Minibinder mutations against a bacterial Rieske domain-containing protein

The surface that the binder covered on its target, a bacterial Rieske domain-containing protein, was made of strands and the loops and helical residues beside them. It offered a phenylalanine to pack against, several acidic side chains, and a threonine and an arginine close together in one strand. Nothing here was measured: the structures and the effects on binding were all computed.

Target sequence: MAKFLAVCQLDTFASGTMRNIQIGKKKIVVIRQGDELYALEDRCSHENYPLSDGFLEDGKIACAMHGAEFDLKTGEALALPAYENVKTYIVRMNDGMVEVQVD

Starting sequence of the 75-residue binder: MRTRAFFTVRDHTVEVTRLPPFPGDPLAYYAVRVYDRRGRKVRSYRAARRSDLPAEEAFESVLFAAYNFLLRRLQ

Predicted structure:
Amino acid sequence: MAKFLAVCQLDTFASGTMRNIQIGKKKIVVIRQGDELYALEDRCSHENYPLSDGFLEDGKIACAMHGAEFDLKTGEALALPAYENVKTYIVRMNDGMVEVQVD
Amino acid sequence: MRTRAFFTVRDHTVEVTRLPPFPGDPLAYYAVRVYDRRGRKVRSYRAARRSDLPAEEAFESVLFAAYNFLLRRLQ
């Protein structure tokens, strides 16, 4: 059975913003854009620079240090130089709570 | 302490503003606004940093990040 952990109440989570969380060794950035939620590994694949320090635009998150861009839905690396994709996590709204699947 | 700064990338003016805090939020938020040479706002973004970081250090971190990000995008 999948386990979900609570992140925050949706009404405290402004659209166009993000929150980082850590679950064990996993660093996760949770992102809100309008009514959509995304969750990605909070690491630029080049180094341990957090993606949550970057910027959101056009369905992407961009690492400010190296110009890497990742698709919010898939985690796919979209910009050169070649970066590895980042992991995505399942995120949901459950009775006004934003939750992320762990395991 | 500083809550707003301007700098130039290419022929665009970039304004970074630290936003008023939300109660209970562990993050501090920043607005990044980009104006073309005619003064029209052509892009805007939000950025966040941990609210427990030194405020000046966090603000400078956002300025640096915005500069690097926009240098790549405004080319």

At the start, binder Y45 and A47 in strand 4 and A65 and F69 in helix 1 gathered around target F55. Binder R43, R49 and R73 formed salt bridges with the target's acidic D53, E57 and E69, while binder D25, L27 and Y29 met target T17 and R19. Each design was made from the baseline, meaning the best sequence up to that point, and compared with it. All mutations were in the binder.

The first design changed R to N at position 46, in strand 4, where the arginine only grazed target G16, T17, G54 and F55. Taken alone, this mutation was predicted to make binding less tight, and it was dropped. The variant could not be placed reliably on the target. The arginine's faint contacts did not explain this, although asparagine's low preference for strands may have mattered.

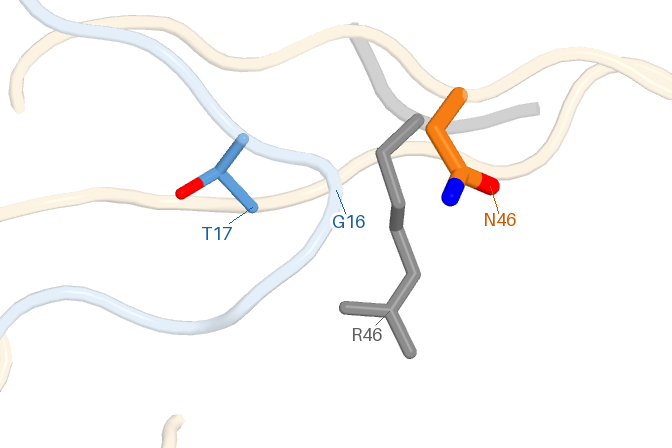
R to N at position 46 near target G16 and T17, with the old side chain in gray, the new one in orange and target residues in blue. Dashes in these pictures mark polar contacts in a single prediction; some don't hold up in repeat predictions, and the text doesn't count them.

A to R at position 65 replaced a small helix residue that rested against target F55. With this mutation, the computed affinity fell sharply, and the alanine stayed. No dependable bound structure emerged. A long, charged side chain was probably hard to accommodate beside target F55 in the starting interface.

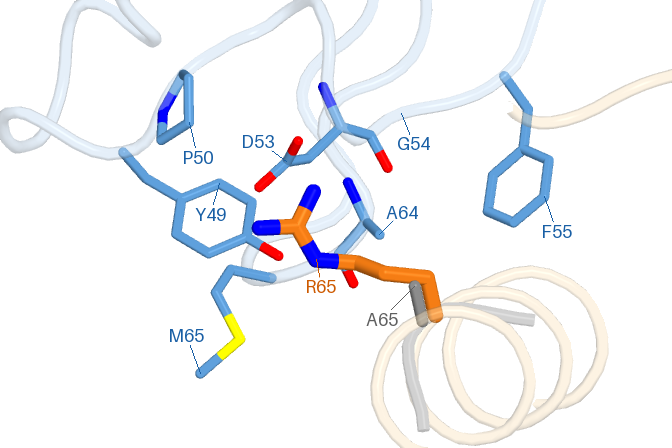
A to R at position 65, overlaid on the baseline pose, with target Y49, D53, F55, A64 and M65.

The next design combined D to S at position 25 with R to K at position 73. The loop aspartate had formed a salt bridge with target R19, and the helix arginine had paired with target E57 and E69. The pair was evaluated for its effect on binding, and the prediction was strongly unfavorable, so it was discarded. The binder's placement became uncertain. Weakened charge pairing was a plausible cause, but neither mutation could be blamed individually.

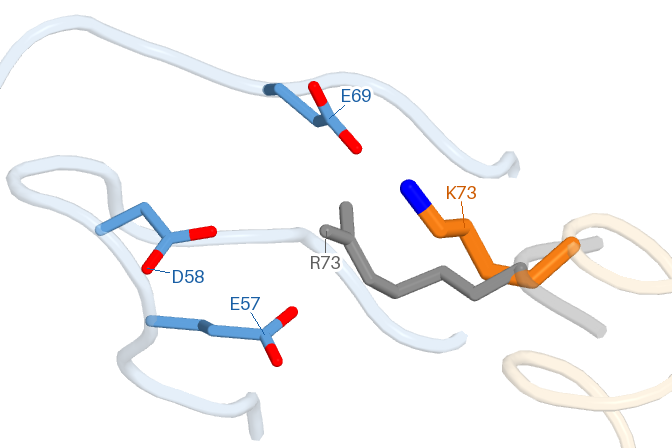
R to K at position 73, overlaid on the baseline pose, with target E57, D58 and E69.

A to K at position 65 again replaced the alanine lying against target F55. The variant showed much poorer predicted binding and was not kept. Its bound arrangement was too uncertain to read contacts from. As with arginine, the surroundings in this particular sequence may have left no easy place for a long, positive side chain.

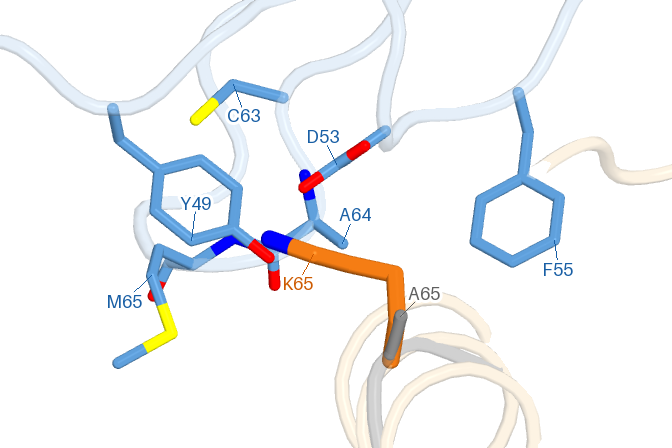
A to K at position 65, overlaid on the baseline pose, with target Y49, D53, F55 and A64.

A to T at position 48 altered a strand 4 residue that had only brushed target M18, S52 and D53. In the model, this variant engaged the target far more strongly, and it became the baseline. The threonine packed against target T17 and hydrogen-bonded to the backbone of target M18, while binder D25 lost its salt bridge to target R19. Threonine suits strands and carries both a methyl and a hydroxyl group, which probably let it make use of a site that alanine hardly reached.

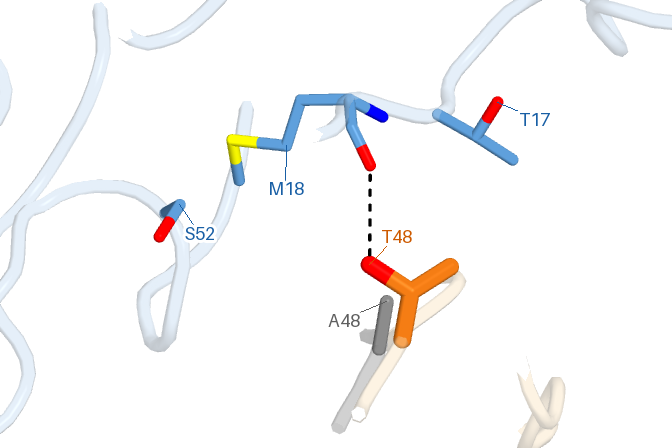
A to T at position 48, with target T17, M18 and S52.

Two helix mutations followed, A to V at position 65 and F to D at position 69. Both original residues touched target F55, and the phenylalanine also lay against target A62. Taken together, they were expected to loosen binding greatly, and the baseline stood. No trustworthy complex was obtained. Trading an aromatic ring for a carboxylate near a nonpolar patch and acidic target residues looked costly, but the bulkier valine may also have contributed.

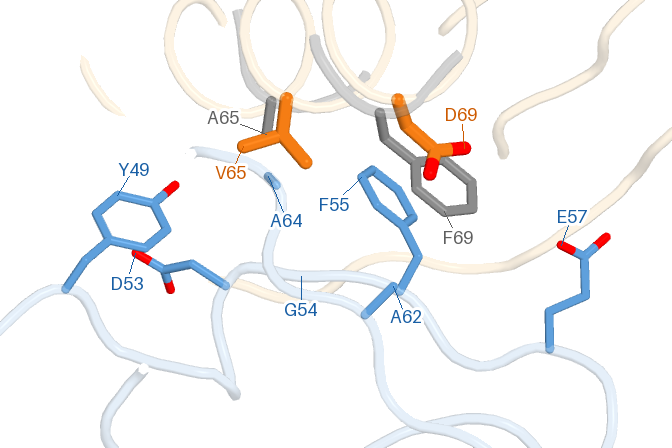
F to D at position 69 and A to V at position 65, overlaid on the baseline pose, with target F55, E57, A62 and A64.

Y to G at position 29 removed a strand 3 side chain that packed against target T17 and hydrogen-bonded to target R19. With this mutation, the predicted affinity rose greatly, and the glycine joined binder T48 in the baseline. The glycine scarcely reached target T17, but binder F22 now settled against target T12, F13 and A14. Elsewhere, binder R43 and Y45 lost their polar bonds to target E57, and binder R46 no longer rested on target T17. Removing the large ring may have let the loop carrying binder F22 approach the target, outweighing those losses.

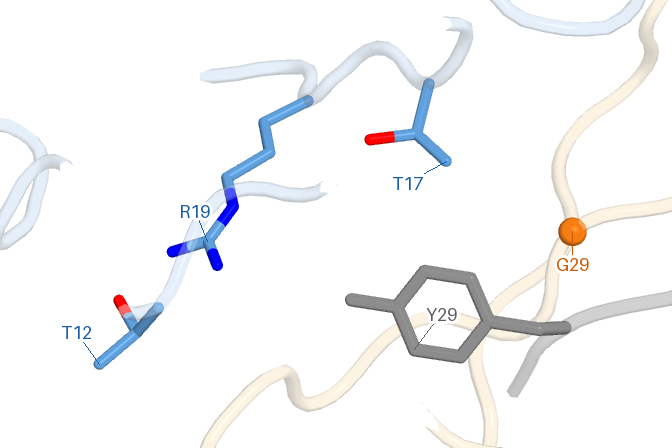
Y to G at position 29, with target T12, T17 and R19.

S to E at position 44 changed a strand 4 residue with only marginal contact to target L56 and E57. Its effect on binding was computed, and the call was neutral, so the serine stayed. The glutamate was just as peripheral, which probably explained why the added charge mattered little.

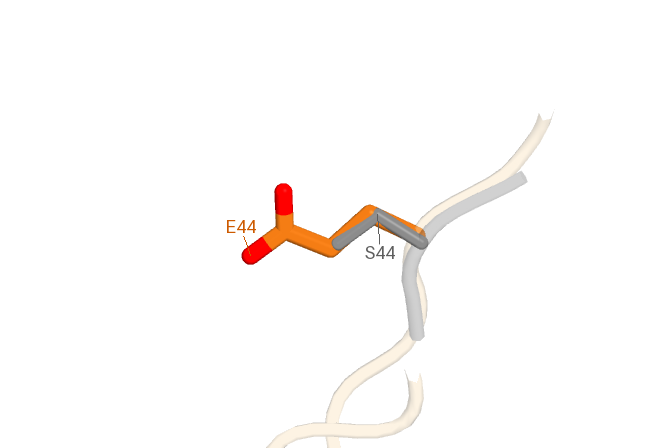
S to E at position 44, with no target residue near enough to be drawn.

Another design paired D to S at position 25 with Y to M at position 45. In the current baseline, the aspartate touched target T12, hydrogen-bonded to the backbone of target A14 and again paired with target R19. The tyrosine lay against target F55 and E57. The variant showed better predicted binding, and both mutations were carried forward. The serine hydrogen-bonded to the backbone of target T12, and the methionine kept the tyrosine's packing partners. Binder R43 gained salt bridges to target E57 and E69, and binder T48 packed against target T17, while packing was lost between binder R46 and target G16 and between binder R73 and target E69. The flexible methionine may have given binder R43 room to reach the acids, but the two mutations' contributions were not separated.

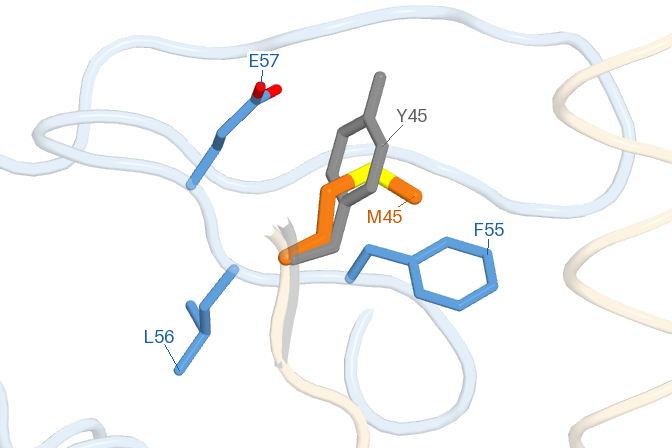
Y to M at position 45, with target F55, L56 and E57.

R to P at position 46 replaced a residue whose backbone now hydrogen-bonded to that of target L56. The variant was predicted to engage the target far less strongly than the baseline did, and it was set aside. The backbone bond survived, and binder R73 gained packing against target E69. However, binder R43 lost its salt bridge to that glutamate, and binder N68 lost its hydrogen bonds to the backbone of target A64 and M65. Proline restricts the backbone and lacks an amide hydrogen, so it may have strained strand 4 and shifted contacts farther away.

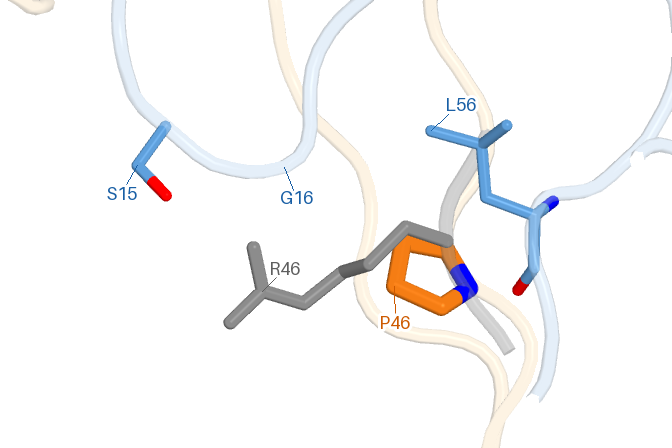
R to P at position 46, with target S15, G16 and L56.

A to K at position 47 lengthened a strand 4 side chain that sat against target F55. Taken alone, the mutation was expected to weaken binding, and it was not adopted. The lysine still touched target F55 and added a salt bridge to target D53 and a hydrogen bond to its backbone. Binder R49 traded its own packing and backbone bond with target D53 for a salt bridge, and binder V32 lost contact with target F55. These disturbances apparently cost more than was gained, even with new packing of binder F22 on target D11 and binder R46 on target G16.

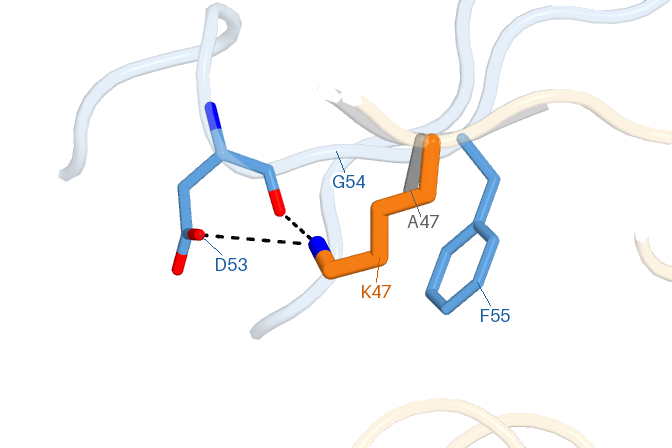
A to K at position 47, with target D53, G54 and F55.

F to Y at position 69 added a hydroxyl to the helix residue covering target F55, A62, A64 and G67. With this mutation, the modelled affinity stayed about where it was, and the phenylalanine was retained. The tyrosine hydrogen-bonded to target E69 and kept the ring's contacts except that with target A64. Binder R43 gained packing against target E57 but lost its bridge to target E69, and binder R72 lost packing against target M65. The gains and losses seemed to cancel.

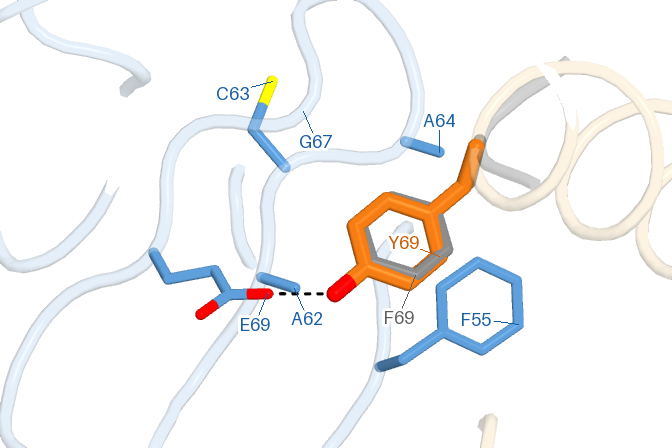
F to Y at position 69, with target F55, A62, A64, G67 and E69.

P to T at position 26 changed a loop residue that lightly touched target T12 and R19. The predicted effect on binding was judged neutral, and the baseline was unchanged. The threonine hydrogen-bonded to target R19. That gain may have been offset, since binder R43 lost its bridge to target E69, and target M65 lost a hydrogen bond from binder N68 and packing from binder R72.

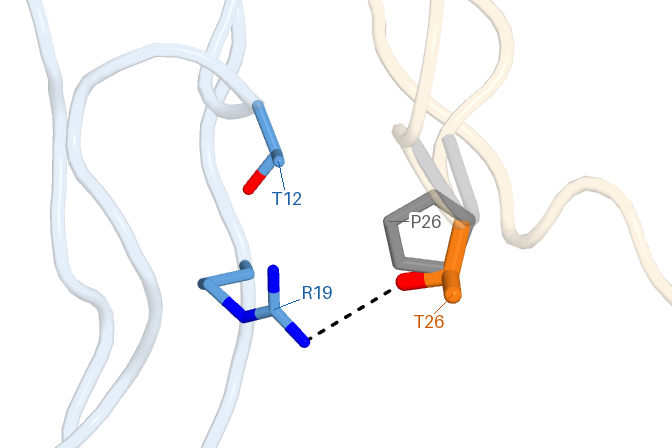
P to T at position 26, with target T12 and R19.

V to R at position 32 was combined with N to L at position 68. The valine, in strand 3, touched target F55, and the asparagine, in the helix, hydrogen-bonded to the backbone of target A64 and M65. The variant showed far poorer computed binding and was dropped. It had no well-defined position on the target. Leucine's side chain could not make the asparagine's hydrogen bonds, and arginine may have crowded target F55; either or both could have been responsible.

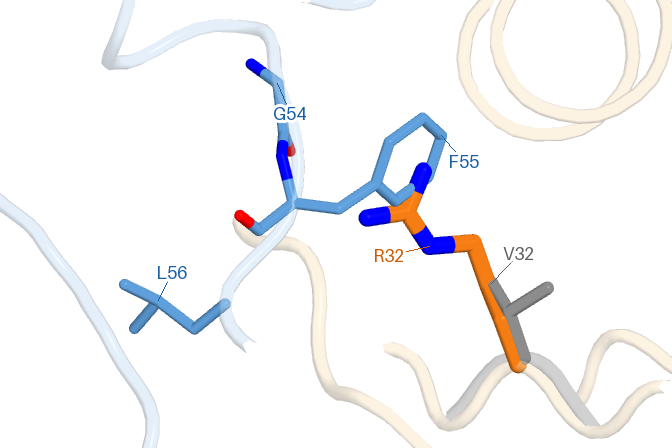
V to R at position 32, overlaid on the baseline pose, with target G54, F55 and L56.

A to K at position 65 was then paired with N to D at position 68, replacing the alanine against target F55 and the asparagine bonded to target A64 and M65. In the model, this variant engaged the target about as strongly as the baseline did, and it was not carried forward. The lysine packed against target F55 and A64 and hydrogen-bonded to target Y49, while the aspartate made little contact. Binder R72 lost packing against target M65 and H66, and binder R46 gained it against target G16. Lysine had been very costly here in the starting sequence, so its effect appeared to depend on context, whether the neighboring aspartate or the mutations adopted since.

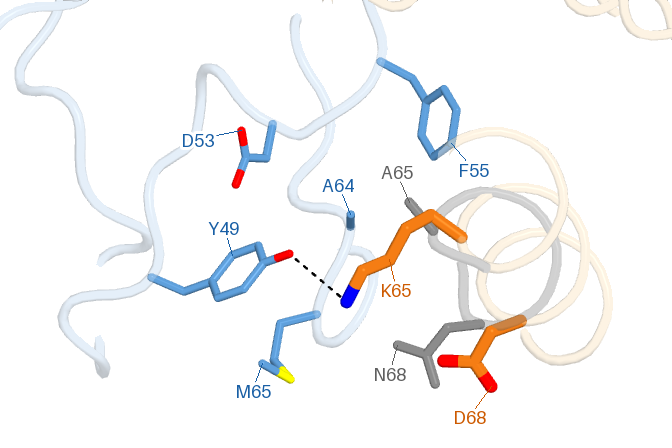
A to K at position 65 and N to D at position 68, with target Y49, D53, F55, A64 and M65.

V to D at position 32 put a short acidic side chain in place of the valine touching target F55. Taken alone, it was predicted to leave binding about as tight as before, and the valine stayed. The aspartate still lay against target F55, suggesting that a compact side chain could serve here without being nonpolar.

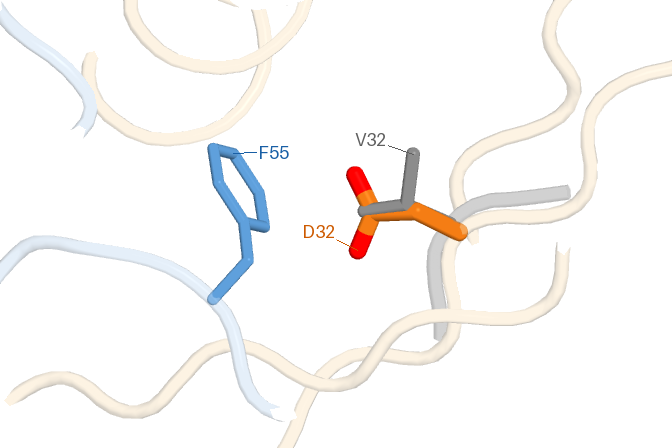
V to D at position 32, with target F55.

The best design overall carried D to S at position 25, Y to G at position 29, Y to M at position 45 and A to T at position 48. It was predicted to bind far better than the starting binder, and its interface was modelled with confidence.

Its sequence was: MRTRAFFTVRDHTVEVTRLPPFPGSPLAGYAVRVYDRRGRKVRSMRATRRSDLPAEEAFESVLFAAYNFLLRRLQ

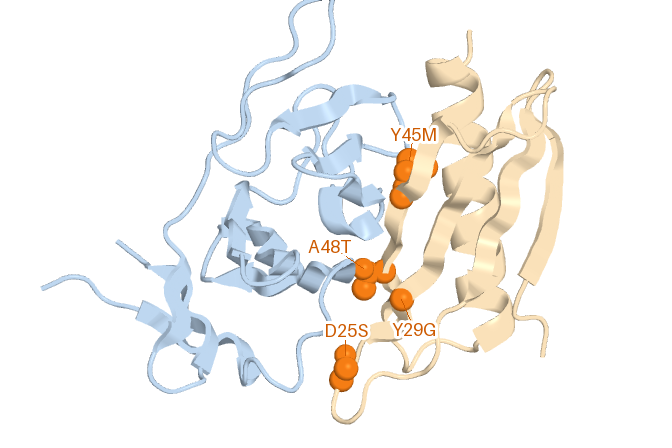
The whole final complex, with the target in pale blue, the binder in pale orange and the side chains that differ from the start as orange spheres.

Overall, the predictions favored a binder that enclosed target F55 with mostly nonpolar side chains: binder V32, M45, A47, A65, A66 and an aromatic ring at position 69, where F and Y served about equally. The clearest single gains came from threonine at binder position 48, reaching target T17 and the backbone of target M18, and from glycine at position 29, which came with packing of binder F22 against the target loop around T12. Serine at position 25 and methionine at position 45 were favored as a pair. Around this core, binder R46, R49, N68 and R72 hydrogen-bonded to the target's backbone, and binder R43 and R73 supplied positive charge for its glutamates.

The predictions tolerated T at binder position 26, D at 32 and E at 44 without rewarding them. They disfavored N or P at position 46, K at 47 and, in the starting context, R or K at 65. They also disfavored the double mutations that put S at 25 with K at 73, V at 65 with D at 69, or R at 32 with L at 68. An added hydrogen bond or salt bridge was often not enough to improve predicted binding when existing contacts were lost along with it.